Reshaping a minibinder against ribonuclease VapC

The target was VapC from Pseudomonadota, a ribonuclease of the kind found in bacterial toxin-antitoxin systems. Its site was a largely helical surface rich in glycine, alanine, leucine and proline, with several charged side chains among them.

Target sequence: MLAIDTNVIVRYLTADHPVQAPQARALIDGHEVFVGTTVLLETEWVLRSAYGYSPVQVGEALRGFAGLPRVTLEDPALAATALDWMGQGMDFADALHLAKAEGCTAFVTFDRPLARAAKRLAQVTIRQP

The starting binder, 63 residues long: SEEERAAIRAAYESEIAMLNQFQEGIRAMLDVLLEDDARAQEALQVLEERKEKARRKYEELMQ

Predicted complex (target, then binder):
């Protein structure tokens, strides 16, 4: 199983490079590939910041990529939760942080908008300092 | 126990929600292309098989 980095995923999804996009497609189609959660997070940022994708477009792209038969995410349940919360307006990094806190006593934040969204969406107890 | 049954149900519902999300992502890719992509169709079928497997496991555990 091959671990892939952010740029491989970006070339696959955007098809923006005449040489590297076909190479990325051949790699992912021909092998079992692994995507770490940190790589997934960076991919969201690159698509949004460098390619101007909306949250809906990023969500569709990442959901589709995660659904490919030979793609293995480090934590697919975590990714699915975070993508769902991003679709409801939460920043993707915040969604991942909050979803990873599920087993903790509480999630603590100074960010009042995040705390309000988290109280609506997450099961973990939310505390402000 | 009721706690064990609730936990089993929650895990099942979470897995189905995840797989449904991934299927929606594949459908969005297929719709954009407007052409039949054999890999997209295979992905949808594999995800459907995983949902069916999860359903059968859930039913067995709840017996």

All structures and outcomes described here came from computational prediction, and no binding was measured.

At the start, the binder's first helix laid Met18, Phe22, Ile26 and Met29 across a target surface that included Gly64, Gly67, Pro76 and Ala80. Its second helix set Ala43 against target Pro69 and Leu47 against target Gly67. Each round mutated the working design, meaning the best binder so far, and mutations were carried forward only if they improved on it.

Round 1 combined Arg39Tyr and Glu42Gln, for a predicted gain. In the second helix, Arg39 had formed a salt bridge with target Asp29 but lay near the like charge of target Arg25. Tyrosine rested against target Asp29, Leu68, Pro69 and Arg70 and hydrogen-bonded to the Arg70 backbone, while Gln42 stayed on target Pro69. Binder Asp37 also gained a salt bridge to target Arg25. Broader packing and less repulsion may have helped, though neither mutation was tested alone. Both were kept.

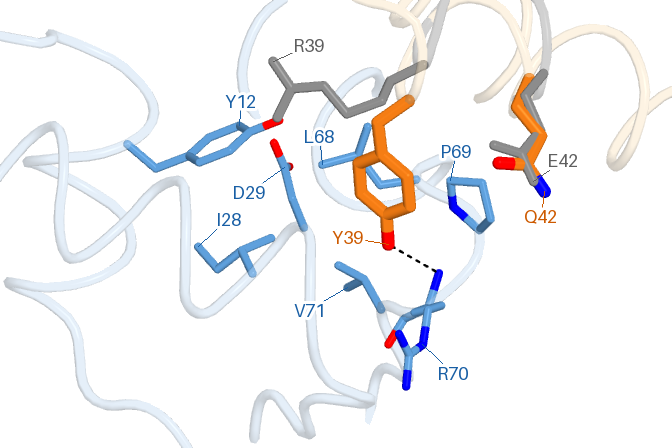
Arg39Tyr and Glu42Gln near target Asp29, Pro69 and Arg70, with old side chains gray, new ones orange and target residues blue. Throughout, dashed lines are the polar contacts of just the one model drawn; the discussion ignores those that don't recur across predictions.

Round 2 tried Phe22Tyr, Met29Phe, Tyr39Asp and Leu47Lys, and came out far behind in the prediction. The binder could no longer be placed reliably. Phe22 and Leu47 had both covered target Gly67, where polar groups may be costly to bury, but any of the four mutations could have contributed.

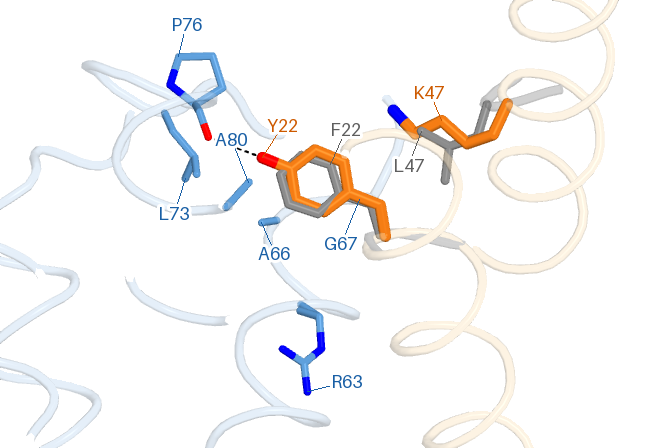
Phe22Tyr and Leu47Lys near target Ala66, Gly67 and Ala80.

In round 3, Gly25Val with Met29Tyr was strongly disfavored by the calculation, which found no convincing complex. Binder Gly25 had grazed target Glu60, Arg63 and Gly64, and Met29 had lain on that same glycine. Added bulk may have held the helices apart.

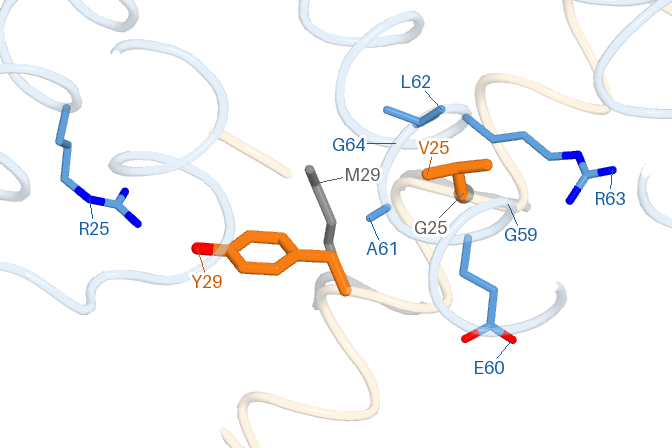
Gly25Val and Met29Tyr overlaid on the earlier pose, near target Glu60, Arg63 and Gly64.

Round 4 brought Met18Gln, Gln21Leu, Leu34Glu and Tyr39Phe, and a large predicted loss. The binder's placement became uncertain. The mutations made the side chain over target Pro76 and Ala80 polar and removed the amide that bonded to target Arg63, but their effects could not be separated.

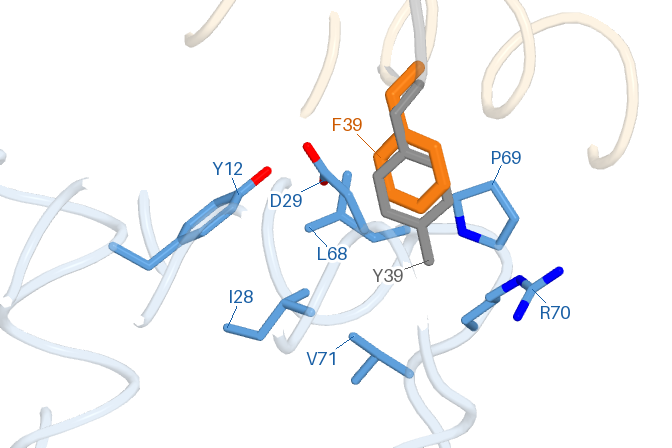
Tyr39Phe near target Asp29, Pro69 and Arg70.

Round 5 introduced Gln21Met, Leu33Met, Leu34Phe and Tyr39Arg, and came out ahead in the prediction. Met21 traded hydrogen bonds for packing against target Arg63, Ala80, Leu83 and Asp84. Where Leu33 had only brushed target Leu13, Met33 nestled against target Tyr12, Gly64 and Leu68, with backbone hydrogen bonds to Tyr12 and Arg25. In the binder's loop, Phe34 reached target Leu68, while the restored Arg39 made little contact and Asp37 lost its salt bridge. The flexible methionines plausibly fitted the surface better, although the credit belonged to the set. All four entered the working design.

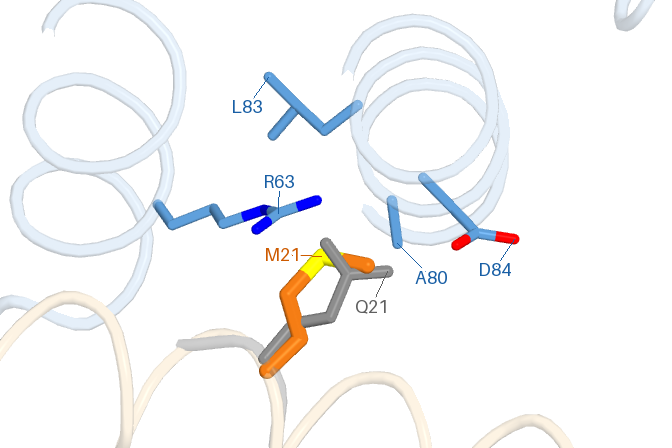
Gln21Met near target Arg63, Ala80, Leu83 and Asp84.

With Val32Tyr in round 6, the design was predicted to bind much more weakly. Valine had touched target Leu13 and made a backbone hydrogen bond to target Arg25, whereas tyrosine merely skimmed target Glu60. Neighboring Met33 also lost its bonds to target Tyr12 and Arg25, suggesting that the large ring displaced this end of the helix.

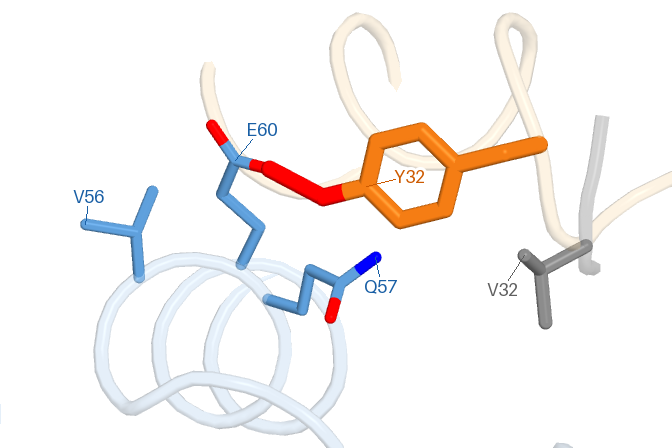
Val32Tyr near target Val56, Gln57 and Glu60, with the old binder overlaid on the new pose.

Round 7, Ala43Ile, gave a large predicted loss. Isoleucine still met target Pro69, but contacts elsewhere disappeared, including binder Phe22 with target Ala80 and the hydrogen bond from binder Met33 to target Tyr12. The branched side chain may have acted as a wedge.

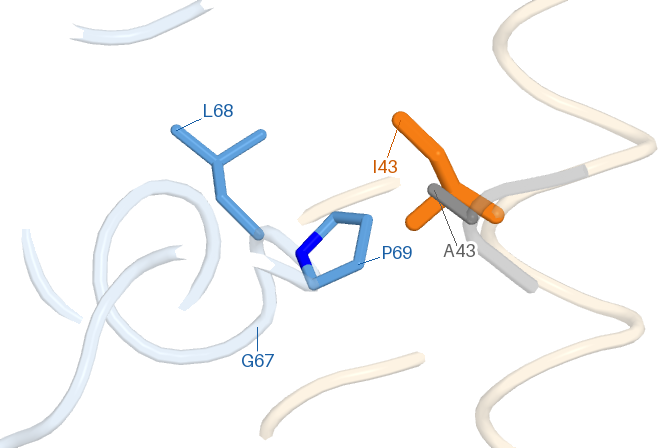
Ala43Ile near target Gly67, Leu68 and Pro69.

Round 8 tested Val32Ala, which the calculation strongly disfavored. No dependable pose emerged once the side chain beside target Leu13 was shortened. Since tyrosine had also fared poorly, the position seemed to suit an intermediate size.

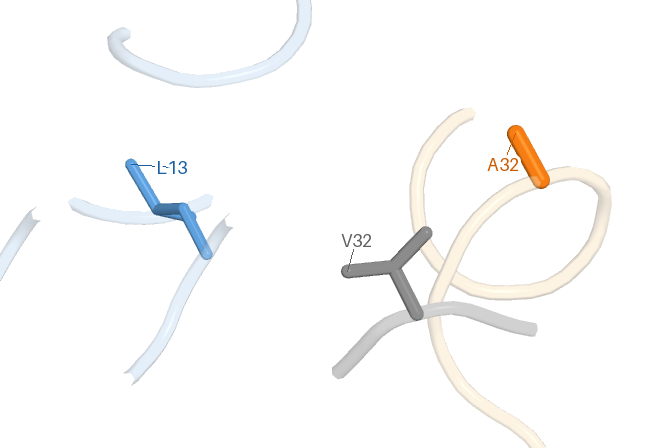
Val32Ala overlaid on the earlier pose, beside target Leu13.

Arg39Met, in round 9, left the prediction about level. Both side chains made only glancing contact with target Asp29, so there was probably little to lose or gain. The working design kept arginine.

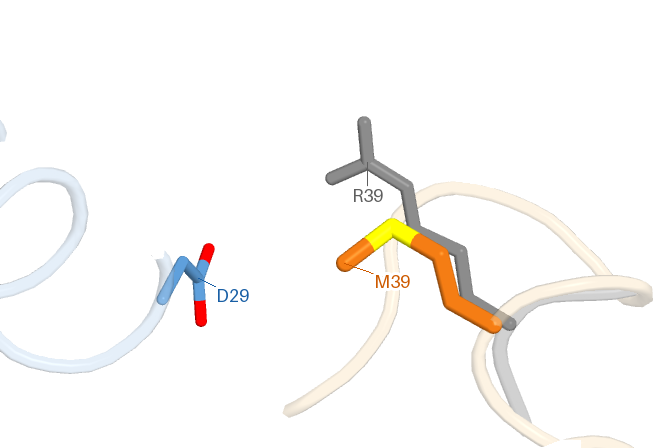
Arg39Met beside target Asp29.

Round 10 paired Ile26Ser with Phe34Tyr and fell far behind in the prediction, without a well-defined complex. Ile26 had covered target Gly64 and Gly67, and Phe34 had leaned on target Leu68. Each mutation brought a hydroxyl to a nonpolar contact, a possible cost in either place.

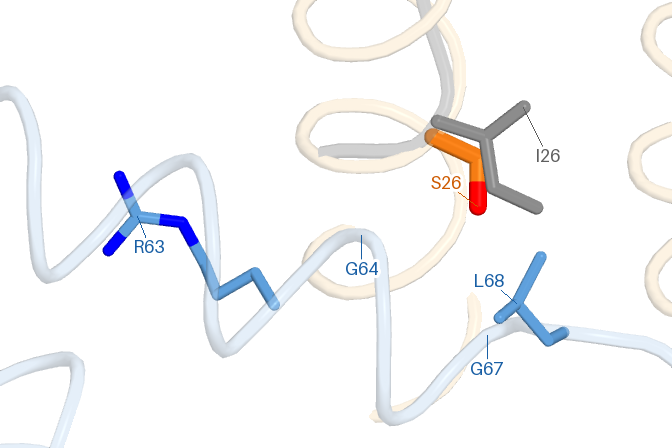
Ile26Ser near target Gly64, Gly67 and Leu68.

In round 11, Glu35Met produced a large predicted loss. This loop residue went from brushing target Arg25 to brushing target Tyr12 and Leu68, while binder Met29 shifted from target Glu60 and Ala61 to Gly64. Losing a negative charge near the arginine may have mattered, but such faint contacts did not explain the size of the effect.

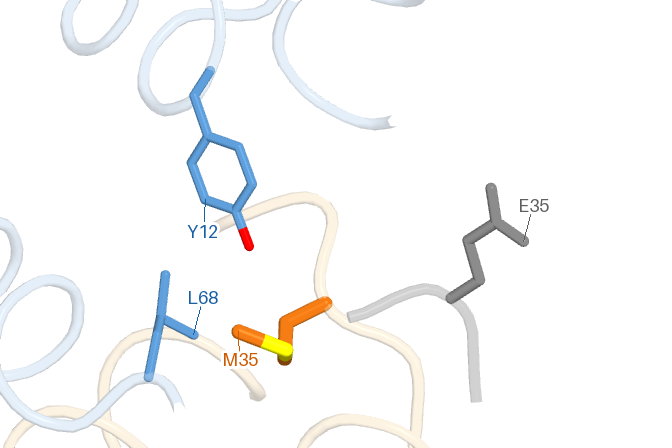
Glu35Met near target Tyr12 and Leu68, with the old binder overlaid on the new pose.

Round 12 made Ile26Ala and Leu47Phe, a pair heavily disfavored by the calculation. Both original residues had rested on target Gly67, and the variant had no reliable placement. Glycine leaves the target's backbone exposed, and covering it may depend on shape as well as hydrophobicity.

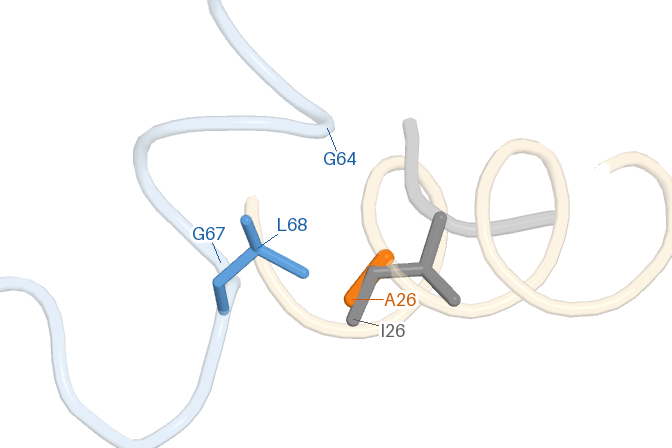
Ile26Ala near target Gly64, Gly67 and Leu68.

The Met33Ala variant of round 13 was predicted to bind far more weakly. Alanine held no lasting contact, giving up both the packing on target Tyr12, Gly64 and Leu68 and the backbone hydrogen bonds. This single mutation suggested that the long side chain also held its own backbone in position to bond.

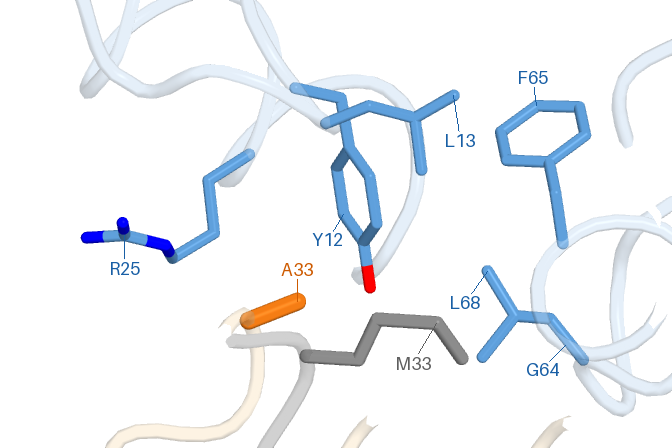
Met33Ala near target Tyr12, Arg25, Gly64 and Leu68.

Round 14, Ala43Gly, came out far behind in the prediction and yielded no trustworthy pose. Glycine removed the methyl group that met target Pro69, and it also tends to loosen helices. Together with Ala43Ile, this pointed to a close fit for alanine.

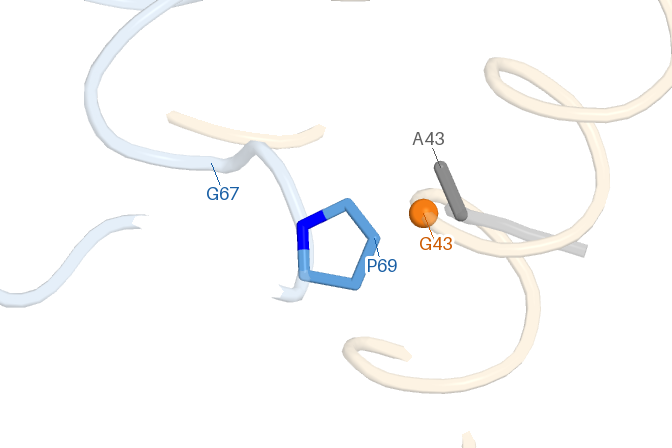
Ala43Gly near target Gly67 and Pro69.

Round 15 combined Met21Leu, Phe22Leu, Met33Lys and Leu47Gln, for a large predicted loss. The binder found no clear seat on the target. Four nonpolar contacts changed together, so a charge in Met33's place beside target Tyr12 and Leu68 was only one possible cause.

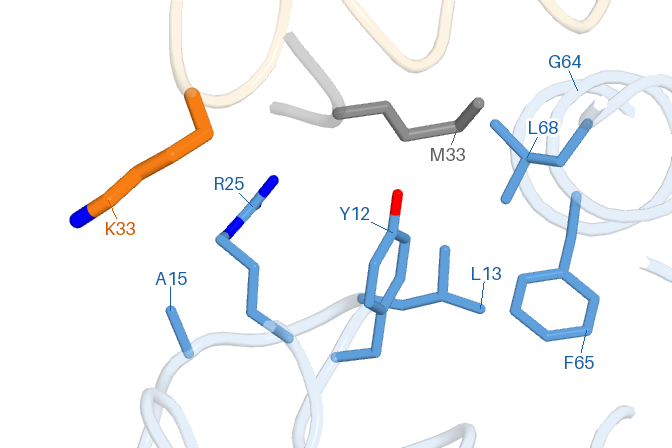
Met33Lys overlaid on the earlier pose, near target Tyr12, Arg25 and Leu68.

In round 16, Ile26Arg and Phe34Met were strongly disfavored by the calculation, leaving the pose unresolved. Arginine was probably hard to bury against target Gly64 and Gly67, though removing the ring from target Leu68 may also have hurt.

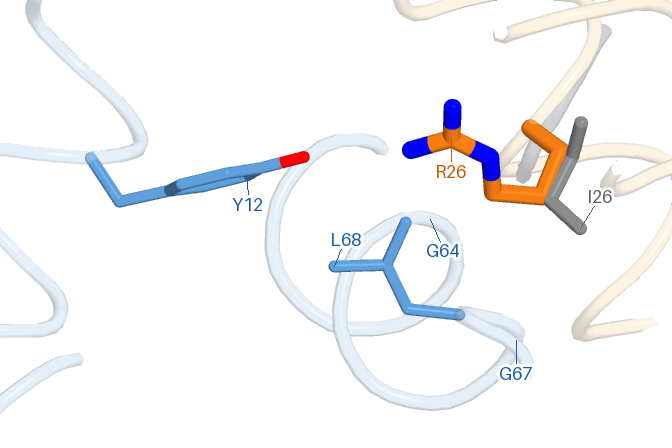
Ile26Arg near target Gly64, Gly67 and Leu68.

Phe22Lys alone, in round 17, brought a steep predicted loss and no credible complex. The phenyl ring had covered target Ala66, Gly67 and Ala80. These small residues offer nothing to pair with a charge, which likely made lysine a poor substitute.

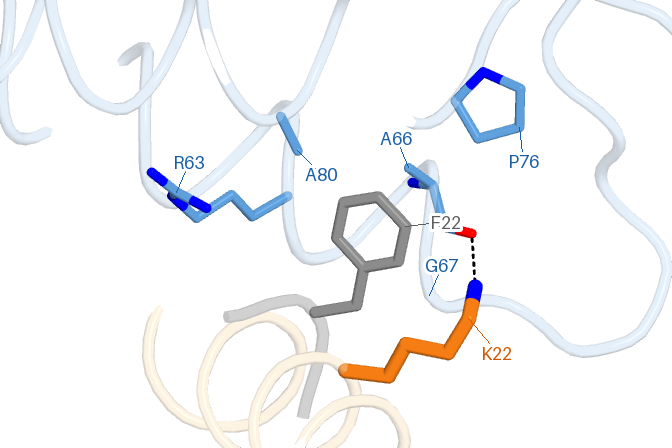
Phe22Lys near target Ala66, Gly67 and Ala80.

Round 18 tried Met21Lys with Ile26Asn, and predicted binding was much weaker. No pose could be assigned with confidence. Lysine might have paired with target Asp84 but also faced target Arg63, while asparagine brought a polar group to the target's glycines. Either could have been responsible.

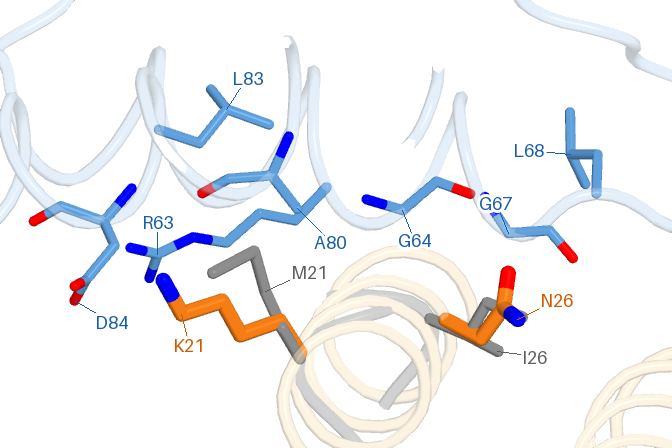
Met21Lys and Ile26Asn overlaid on the earlier pose, near target Arg63, Gly64, Gly67 and Asp84.

With Leu30Lys in round 19, the design was predicted to bind more tightly, and the mutation was kept. Neither residue at this first-helix position made steady contact with the target. Binder Ile26 even lost touch with target Gly64, as did Val32 with target Leu13, so the contacts did not explain the gain.

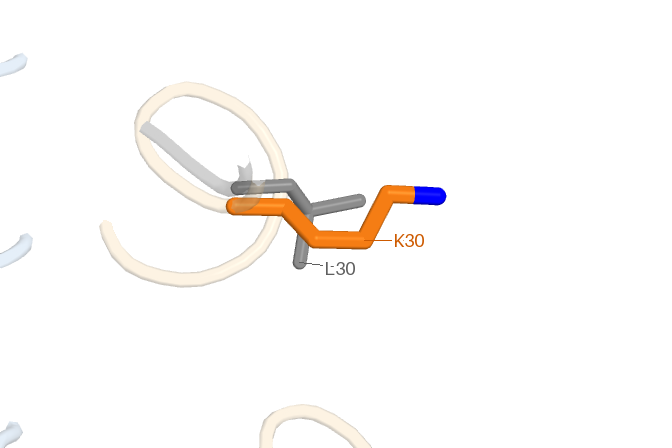
Leu30Lys, with no target residue close enough to be drawn.

The best design carried Gln21Met, Leu30Lys, Leu33Met, Leu34Phe and Glu42Gln, with position 39 back at arginine. It came out far ahead of the start in the prediction, with a confidently modelled interface.

Its sequence: SEEERAAIRAAYESEIAMLNMFQEGIRAMKDVMFEDDARAQQALQVLEERKEKARRKYEELMQ

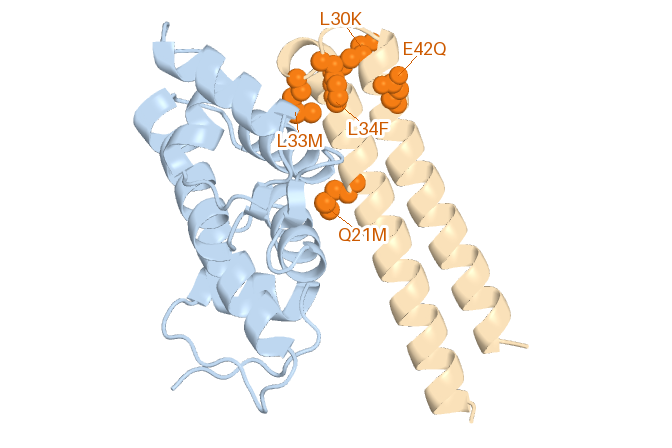
The whole final complex, with the target pale blue, the binder pale orange and side chains that differ from the start as orange spheres.

Against this target, the predictions favored a closely fitted nonpolar face. Single mutations gave the clearest support for aromatic Phe22 over target Ala66, Gly67 and Ala80, long Met33 against target Tyr12 and Leu68, medium-sized Val32 beside it, and small Ala43 on target Pro69. Combined mutations gave less direct support for Met21 reaching target Leu83, aliphatic Ile26 and Leu47 over target Gly67, and Phe34 on target Leu68. Binder Met18, Ala28, Met29 and Val46 completed the face.

Outside that face, the predictions preferred lysine to leucine at binder position 30 and glutamate to methionine at 35, and accepted either arginine or methionine at 39. They disfavored variants that put charged or polar groups over the target's glycines and alanines, and those that enlarged or trimmed the side chains at binder positions 32 and 43.